Our target is free methionine-R-sulfoxide reductase from bacteria.

Target sequence: MDATSRSASSRPYADIAARLTTSGDRASRMQAVVDALWDALHDKGVSWVGFYLHEGADELTLGPRRDKPACSPIGLHGACGKAFLSRQPLVVRDVAELGANYIACDPRDRSEVVIPVFDERGRCWGVLDVDSHEVGAFDERDVQGLRAVLAAAGL

Starting nanobody, numbered sequentially along the chain: EVQLVESGGGVVQPGGSLRLSCAASGFTISDNLSYWYRQAAGIERELIASIDSDGSTLYVDSVKGRFTISRDNSENTMYLQMNSLRAEDTGLYYCATLLIENSRAREVWGQGTLVTVSS

The predicted pose of the binder on its target:
């Protein structure tokens, strides 16, 4: 089984999750998540990680992120907006496939995975966005891993 | 195979009303997030309203209180009721649905229906 292929991911989500706690307010837990993900993954195909928040408008605003600024606010028509509106994780294999619906803050970004986040009543209040400069950098295994990391931080 | 077809556009006076329809085939509209976009001349398409599989809706501020998104699951059709129309509502209106299979997203788009608000 050579396939592995996608290196079945060298991304160590379980180890990342083990470093997180549910202590602290939401903002500090978001910061802890982006720090832990960035520190572990920036040399494993991840070019950016950050949260976008829905605070009562027809847009998302940038929350905690690593390692550079990004657009804020952004509309609901891109991948982050779609994950927020559908309340489902989305894997974008190639941003070129999105055309006019693509929100490009960094022109080097080629793929991304977006995970919606919920409060205790099940209301979606934002998304975690993880980008790569490589096409096809993410798949369902990353979805599961990122969900586990978020859960470890109570998000 | 999968298809969305809009209808109901036309010319209307300011303050008037129109109802747009978006008929789906090849998939069940109530299982998916669907939405309306509009495109005015010289502007990129903008999302104006969405309806999720659980019936939850979202509207952008410019249409809140004037537009209502809905669907009829027995007809596999989504609607946009547009009231109190203004000149700035003029544009090409598209319906779209987000289909998700193994987390990978695909959008189905209609061809658009033109709404003109003019005196």
């Amino acid at each position: 089984m050579d396939a592995t292929s996608r290196s079945a991911s060298s991304r160590p989500y379980a180890d990342i999750a083990a470093r997180l706690t549910t202590s602290g307010d939401r903002a500090s837990r978001m910061q802890a998540v982006v720090d832990a993900l960035w520190d572990a993954l920036h040399d494993k195909g991840v070019s950016w990680v950050g949260f976008y928040l829905h605070e009562g408008a027809d847009e998302l605003t940038l929350g905690p992120r690593r390692d550079k600024p990004a657009c804020s606010p952004i509309g609901l028509h891109g991948a982050c907006g779609k994950a927020f509106l559908s309340r489902q994780p989305l894997v974008v294999r190639d941003v070129a496939e999105l055309g006019a619906n693509y929100i490009a803050c960094d022109p080097r970004d080629r793929s991304e995975v977006v995970i919606p986040v919920f409060d205790e009543r099940g209301r979606c209040w934002g998304v975690l966005d993880v980008d790569s400069h490589e096409v096809g950098a993410f798949d369902e295994r990353d979805v599961q891993g990122l969900r586990a990391v978020l859960a470890a931080a109570g998000l | 195979e999968v298809q969305l077809v809009e209808s109901g556009g036309g010319v209307v006076q300011p303050g008037g009303s129109l109802r747009l329809s978006c008929a789906a085939s090849g998939f069940t509209i109530s299982d998916n997030l669907s939405y309306w976009y509009r495109q005015a001349a010289g502007i990129e398409r903008e999302l104006i309203a969405s309806i999720d599989s659980d019936g939850s809706t979202l509207y952008v501020d410019s249409v809140k209180g004037r537009f209502t998104i809905s669907r009829d699951n027995s007809e596999n059709t989504m609607y946009l009721q547009m009231n109190s129309l203004r000149a700035e509502d003029t544009g090409l209106y598209y319906c779209a649905t987000l289909l998700i299979e193994n987390s990978r997203a695909r959008e189905v788009w209609g061809q658009g229906t033109l709404v003109t608000v003019s005196s």

Every structure and every effect on binding here is computed, not measured.

## Ser50→Asp

With Ser50→Asp in the binder's CDR2, predicted binding weakens. The serine only grazes target Leu85, and the aspartate variant cannot be placed reliably. A charge beside that hydrophobic side chain is probably costly, so the starting design remains the running best.

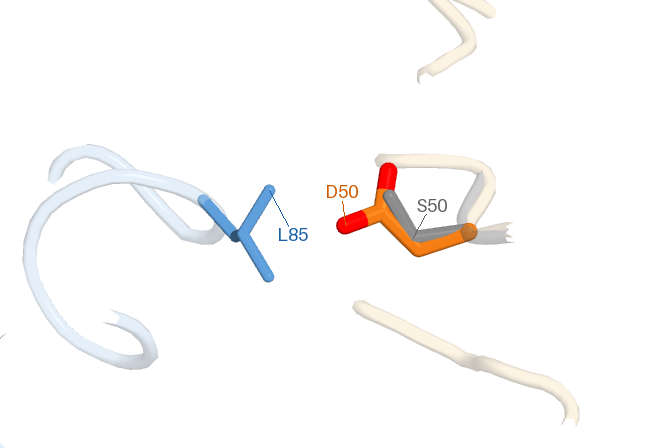
Ser50→Asp laid onto the earlier pose, with the old side chain gray, the new one orange and target Leu85 blue. Dashes in these pictures mark polar contacts in a single prediction; some don't hold up in repeat predictions, and the text doesn't count them.

## Leu58→Phe

Also within CDR2, Leu58→Phe leaves predicted affinity about the same. Both side chains rest against target Leu76 and Leu85, and although binder Asp52 now touches target Ser86, the larger ring brings no clear advantage. We keep leucine.

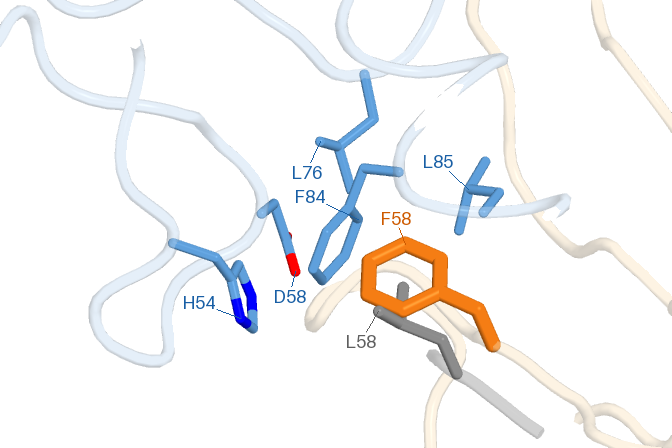
Leu58→Phe with target Leu76, Phe84 and Leu85.

## Leu33→Thr

So here's Leu33→Thr, in CDR1: it is predicted to bind worse. The leucine lies against Leu85 and Ser86 on a target helix, while threonine leaves the pose uncertain. A shorter, more polar side chain may cover that patch poorly.

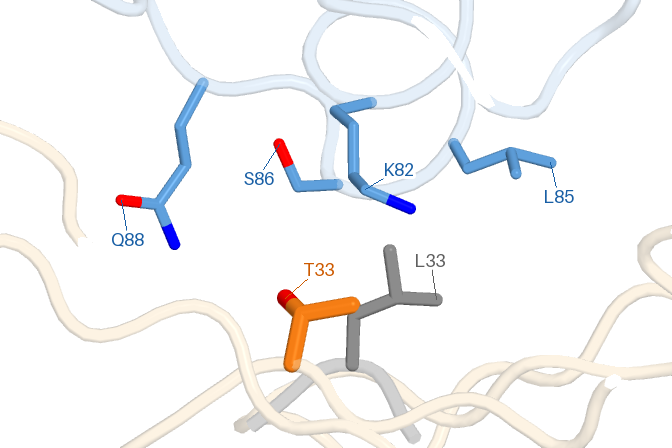
Leu33→Thr with target Lys82, Leu85, Ser86 and Gln88.

## Leu58→Thr

For Leu58→Thr, the affinity prediction comes back flat. We have no dependable pose to tell us whether threonine preserves the contacts with target Leu76 and Leu85. The position seems tolerant, and the running best is unchanged.

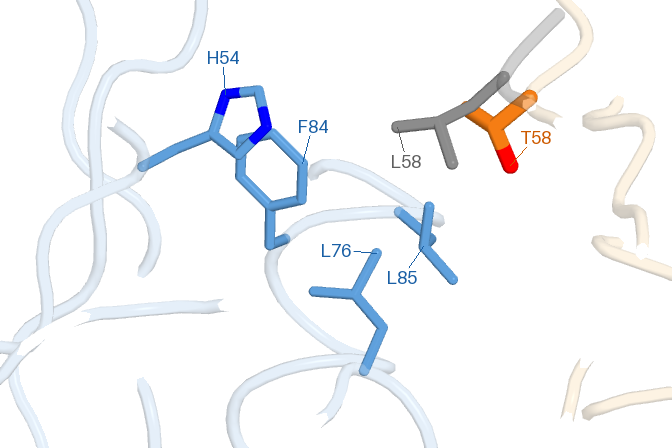
Leu58→Thr with target His54, Leu76, Phe84 and Leu85.

## Leu33→Lys

Following Leu33→Lys, the nanobody is expected to bind more weakly, and its placement becomes unclear. Lysine has the length that threonine lacks, so the two results together suggest that the patch at target Leu85 and Ser86 prefers a nonpolar partner.

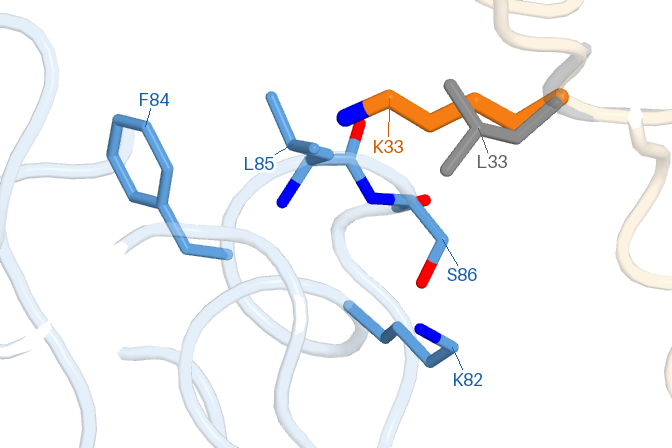
Leu33→Lys overlaid on the earlier pose, with target Lys82, Leu85 and Ser86.

## Leu98→Ile

With Leu98→Ile in the binder's CDR3, modelled binding weakens. The leucine nestles against target Lys82 and Leu90, whereas isoleucine yields no trustworthy pose. These side chains are equal in size, so where they branch probably matters. Leucine stays.

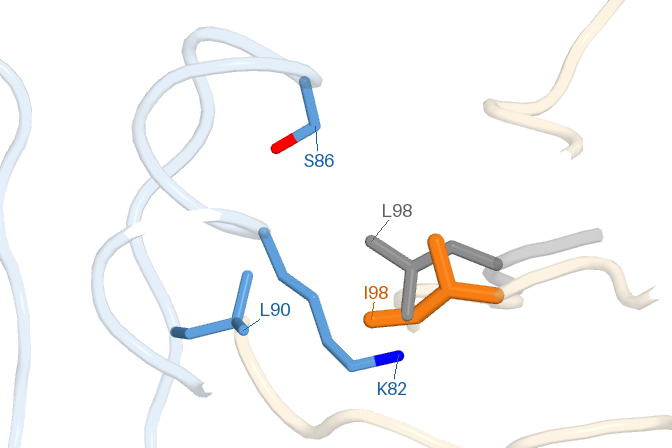
Binder Leu98→Ile with target Lys82, Ser86 and Leu90.

## Ser103→Gly

Within CDR3, Ser103→Gly lowers predicted affinity. The serine hydrogen-bonds to target Glu140, and its backbone bonds to the backbone of target Val91, on a strand. The variant's pose is unresolved, but glycine removes the side chain and may loosen that backbone pairing.

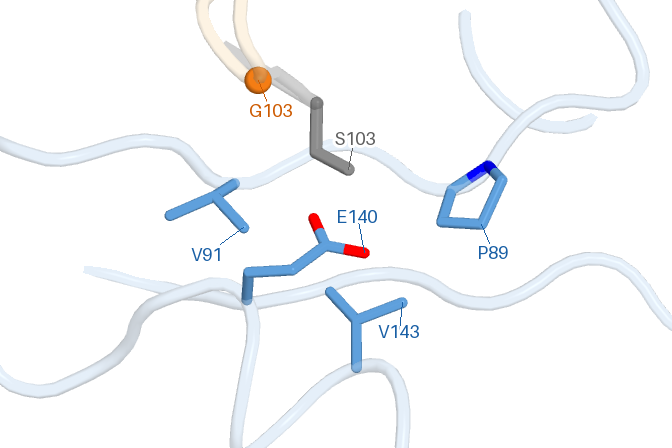
Ser103→Gly laid onto the earlier pose, with target Pro89, Val91, Glu140 and Val143.

## Arg104→Thr

Now here's Arg104→Thr: it is predicted to bind about the same. This CDR3 arginine forms a salt bridge with target Glu97 but also presses against the like-charged target Arg93. Threonine merely brushes target Val91, so the lost attraction and the relieved repulsion may cancel. The starting design is still the running best.

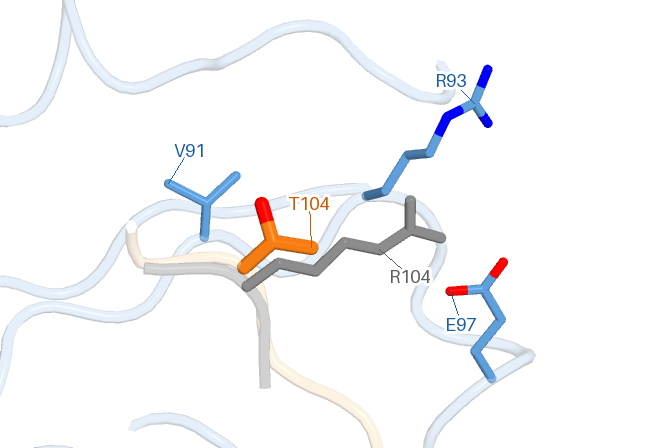
Arg104→Thr with target Val91, Arg93 and Glu97.

## Ala105→Phe

For Ala105→Phe, also in CDR3, predicted affinity goes sharply up. Alanine reaches only target Leu90, while phenylalanine also meets Lys82, Val92 and the target's own Leu98. The ring appears to fill a largely hydrophobic space between strand and helical residues.

Nearby, binder Ser103 settles against target Leu90 and Val91 and adds a backbone hydrogen bond to target Glu140, although binder Tyr37 loses touch with target His77. This variant becomes the running best.

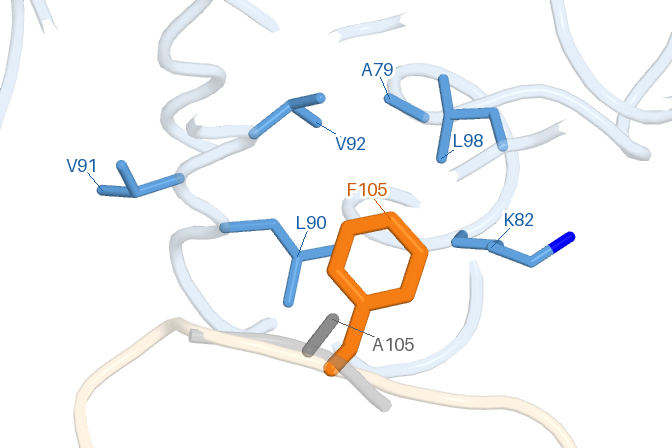
Ala105→Phe with target Lys82, Leu90, Val92 and Leu98.

## Leu98→Glu

Following Leu98→Glu, the binder is predicted to hold the target far more weakly. In the running best, this leucine leans on target Lys82. You might expect glutamate to pair with that lysine, but no reliable pose emerges. As with isoleucine, the likely loss is a close nonpolar fit.

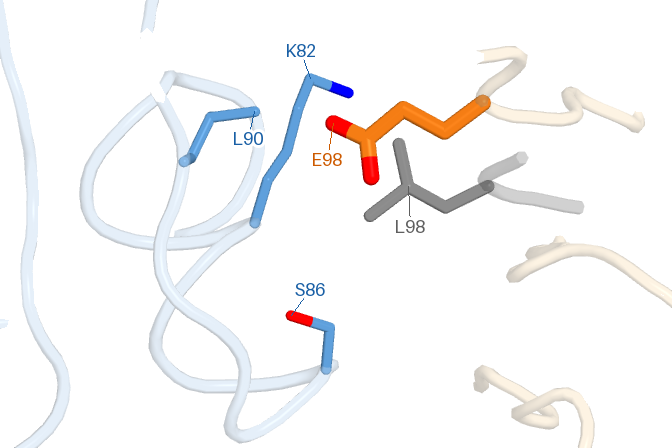
Binder Leu98→Glu with target Lys82, Ser86 and Leu90.

## Tyr35→His

With Tyr35→His in CDR1, computed binding weakens greatly. The tyrosine makes only glancing contact with target Lys82, and the histidine variant has no settled placement. The contacts don't explain so large a loss.

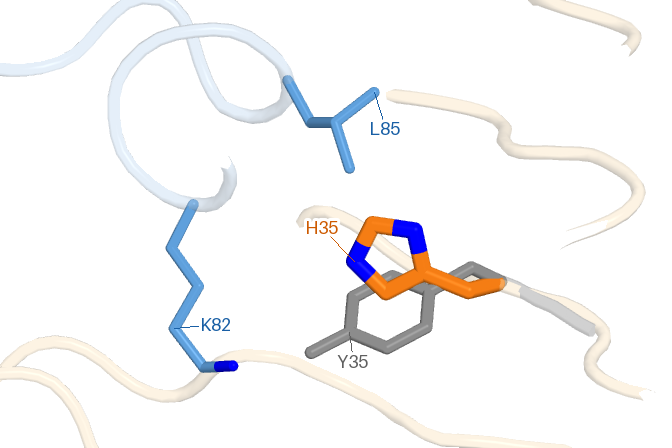
Tyr35→His overlaid on the earlier pose, with target Lys82 and Leu85.

## Ile100→Asp

Within CDR3, Ile100→Asp cuts predicted affinity steeply. The isoleucine sits against target Gln88 and Leu90, and with aspartate the arrangement is uncertain. A carboxylate would presumably have to shed water beside Leu90 for little in return.

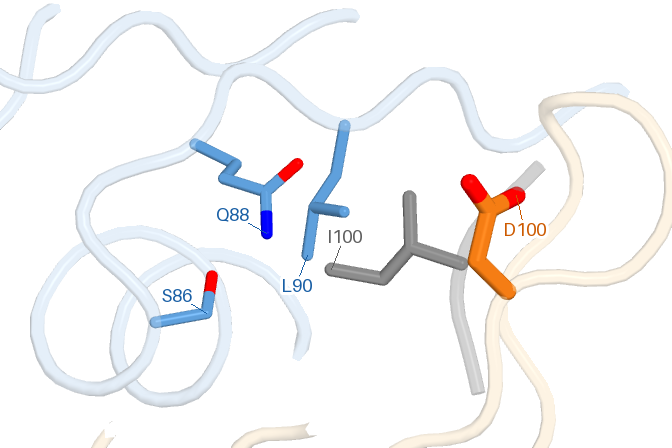
Ile100→Asp laid onto the earlier pose, with target Ser86, Gln88 and Leu90.

## Ser103→Phe

So here's the deal with Ser103→Phe: it is predicted to bind better. The backbone bond to target Val91 survives, and the ring lies against target Pro89, Val91, Glu140 and Val143. The hydrogen bonds to Glu140 and the contact with target Leu90 go, as does binder Arg104's salt bridge with target Glu97. Broader packing seems to outweigh those losses, and Phe103 joins Phe105 in the running best.

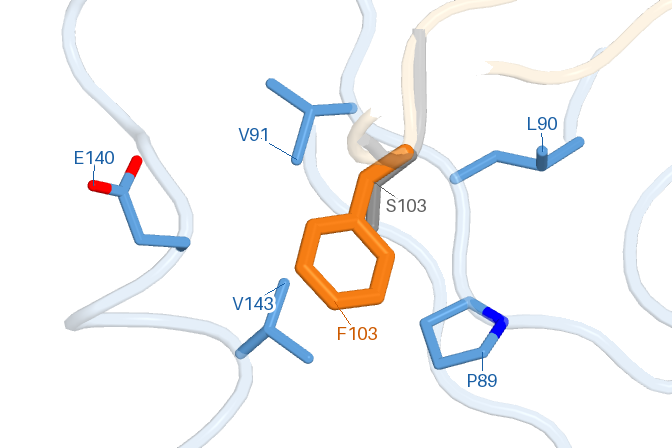
Ser103→Phe with target Pro89, Val91, Glu140 and Val143.

## Ser50→Lys

For Ser50→Lys, the affinity prediction drops a long way. Where serine hardly reaches target Leu85, lysine lies against it and hydrogen-bonds to its backbone, and other contacts shift around the interface. But lysine also brings a positive charge close to target Arg87. Since aspartate loses too, the position probably suits something small and neutral.

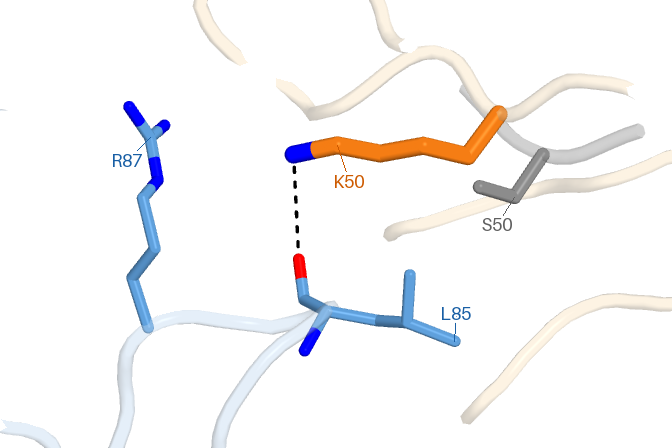
Ser50→Lys with target Leu85 and Arg87.

## Ser56→Leu

With Ser56→Leu in CDR2, predicted binding improves. The serine hydrogen-bonds to target Arg87, which leucine only skims, and binder Asp52 also loses its packing against that arginine. These contacts don't account for the gain, but we carry Leu56 into the running best.

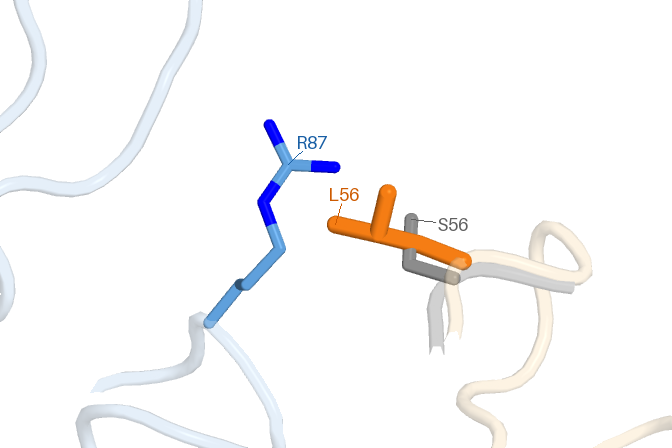
Ser56→Leu with target Arg87.

## Phe103→Ile

Back within CDR3, Phe103→Ile greatly decreases modelled affinity. Isoleucine keeps the backbone bond and the packing with target Val91, Glu140 and Val143, but trades target Pro89 for Asp139. A new hydrogen bond from binder Asn102 to target Glu140 doesn't rescue it. The flat ring's fit, perhaps against Pro89, seems to matter beyond hydrophobicity, so phenylalanine stays.

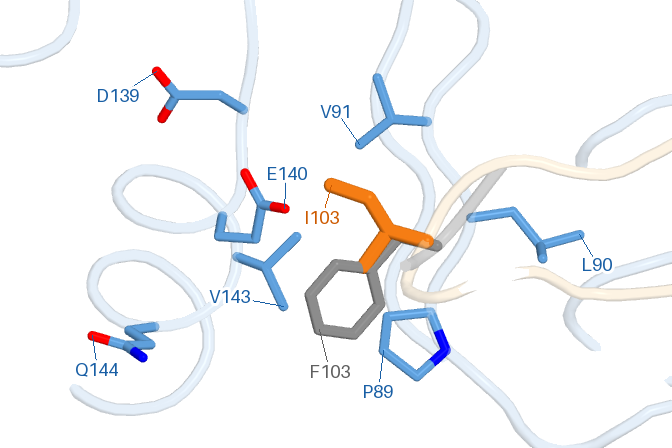
Phe103→Ile with target Pro89, Val91, Asp139, Glu140 and Val143.

## Leu33→Ile

Now take Leu33→Ile: it is expected to bind worse. Both side chains contact target Leu85 and Ser86, and binder Tyr35 even gains contact with Leu85. The contacts offer no clear cause, though branching next to the backbone, which threonine shares, may fit less well.

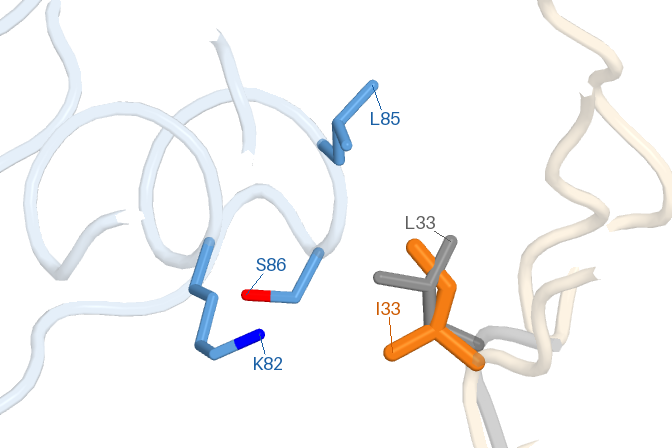
Leu33→Ile with target Lys82, Leu85 and Ser86.

## Asp54→Ser

Following Asp54→Ser in CDR2, the nanobody is predicted to bind about as strongly as before. The salt bridge with target Arg87 disappears, and serine finds no lasting partner, while binder Arg104 regains its bridge to target Glu97. The lost bridge may be dispensable or simply offset. We keep aspartate.

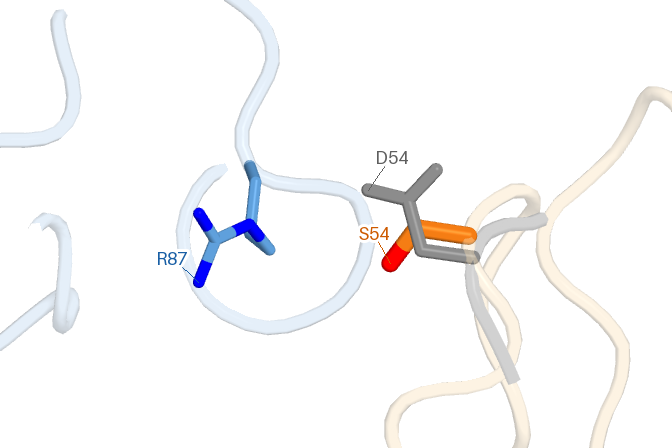
Asp54→Ser with target Arg87.

## What this target wants

The best design overall carries Ser56→Leu/Ser103→Phe/Ala105→Phe. It is predicted to bind far better than the start, with a confidently modelled interface.

Its sequence: EVQLVESGGGVVQPGGSLRLSCAASGFTISDNLSYWYRQAAGIERELIASIDSDGLTLYVDSVKGRFTISRDNSENTMYLQMNSLRAEDTGLYYCATLLIENFRFREVWGQGTLVTVSS

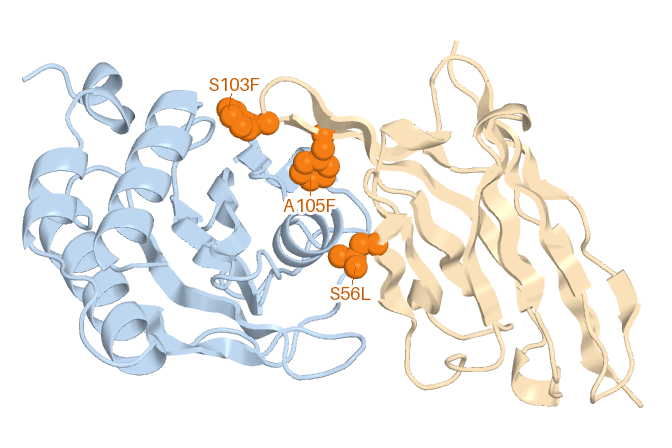
The whole final complex, with the target pale blue, the binder pale orange and the side chains that differ from the start as orange spheres.

The predictions favor a hydrophobic CDR3 spread over the target's Leu90–Val92 strand and its neighbors. Binder Phe105 gives the largest gain, reaching target Lys82, Leu90, Val92 and Leu98. Binder Phe103 adds a ring against target Pro89 and Val143 while its backbone pairs with target Val91.

Around those rings, the predictions favor keeping the binder's Leu98 against target Lys82, its Ile100 against target Gln88 and Leu90, and its Leu33 against target Leu85 and Ser86. They also prefer binder Tyr35, which hydrogen-bonds to target Lys82 in the final model, along with a small, neutral Ser50 and, for unclear reasons, Leu56. Binder Glu107 forms a salt bridge with target Lys82, but no variant tests it. Binder positions 54, 58 and 104 tolerate the substitutions tried.

What the predictions disfavor in the binder is charge at 33, 50, 98 or 100, threonine at 33, histidine at 35 and glycine at 103. Even isoleucine falls short at 33, 98 and 103, so this target appears to want nonpolar side chains of a particular shape.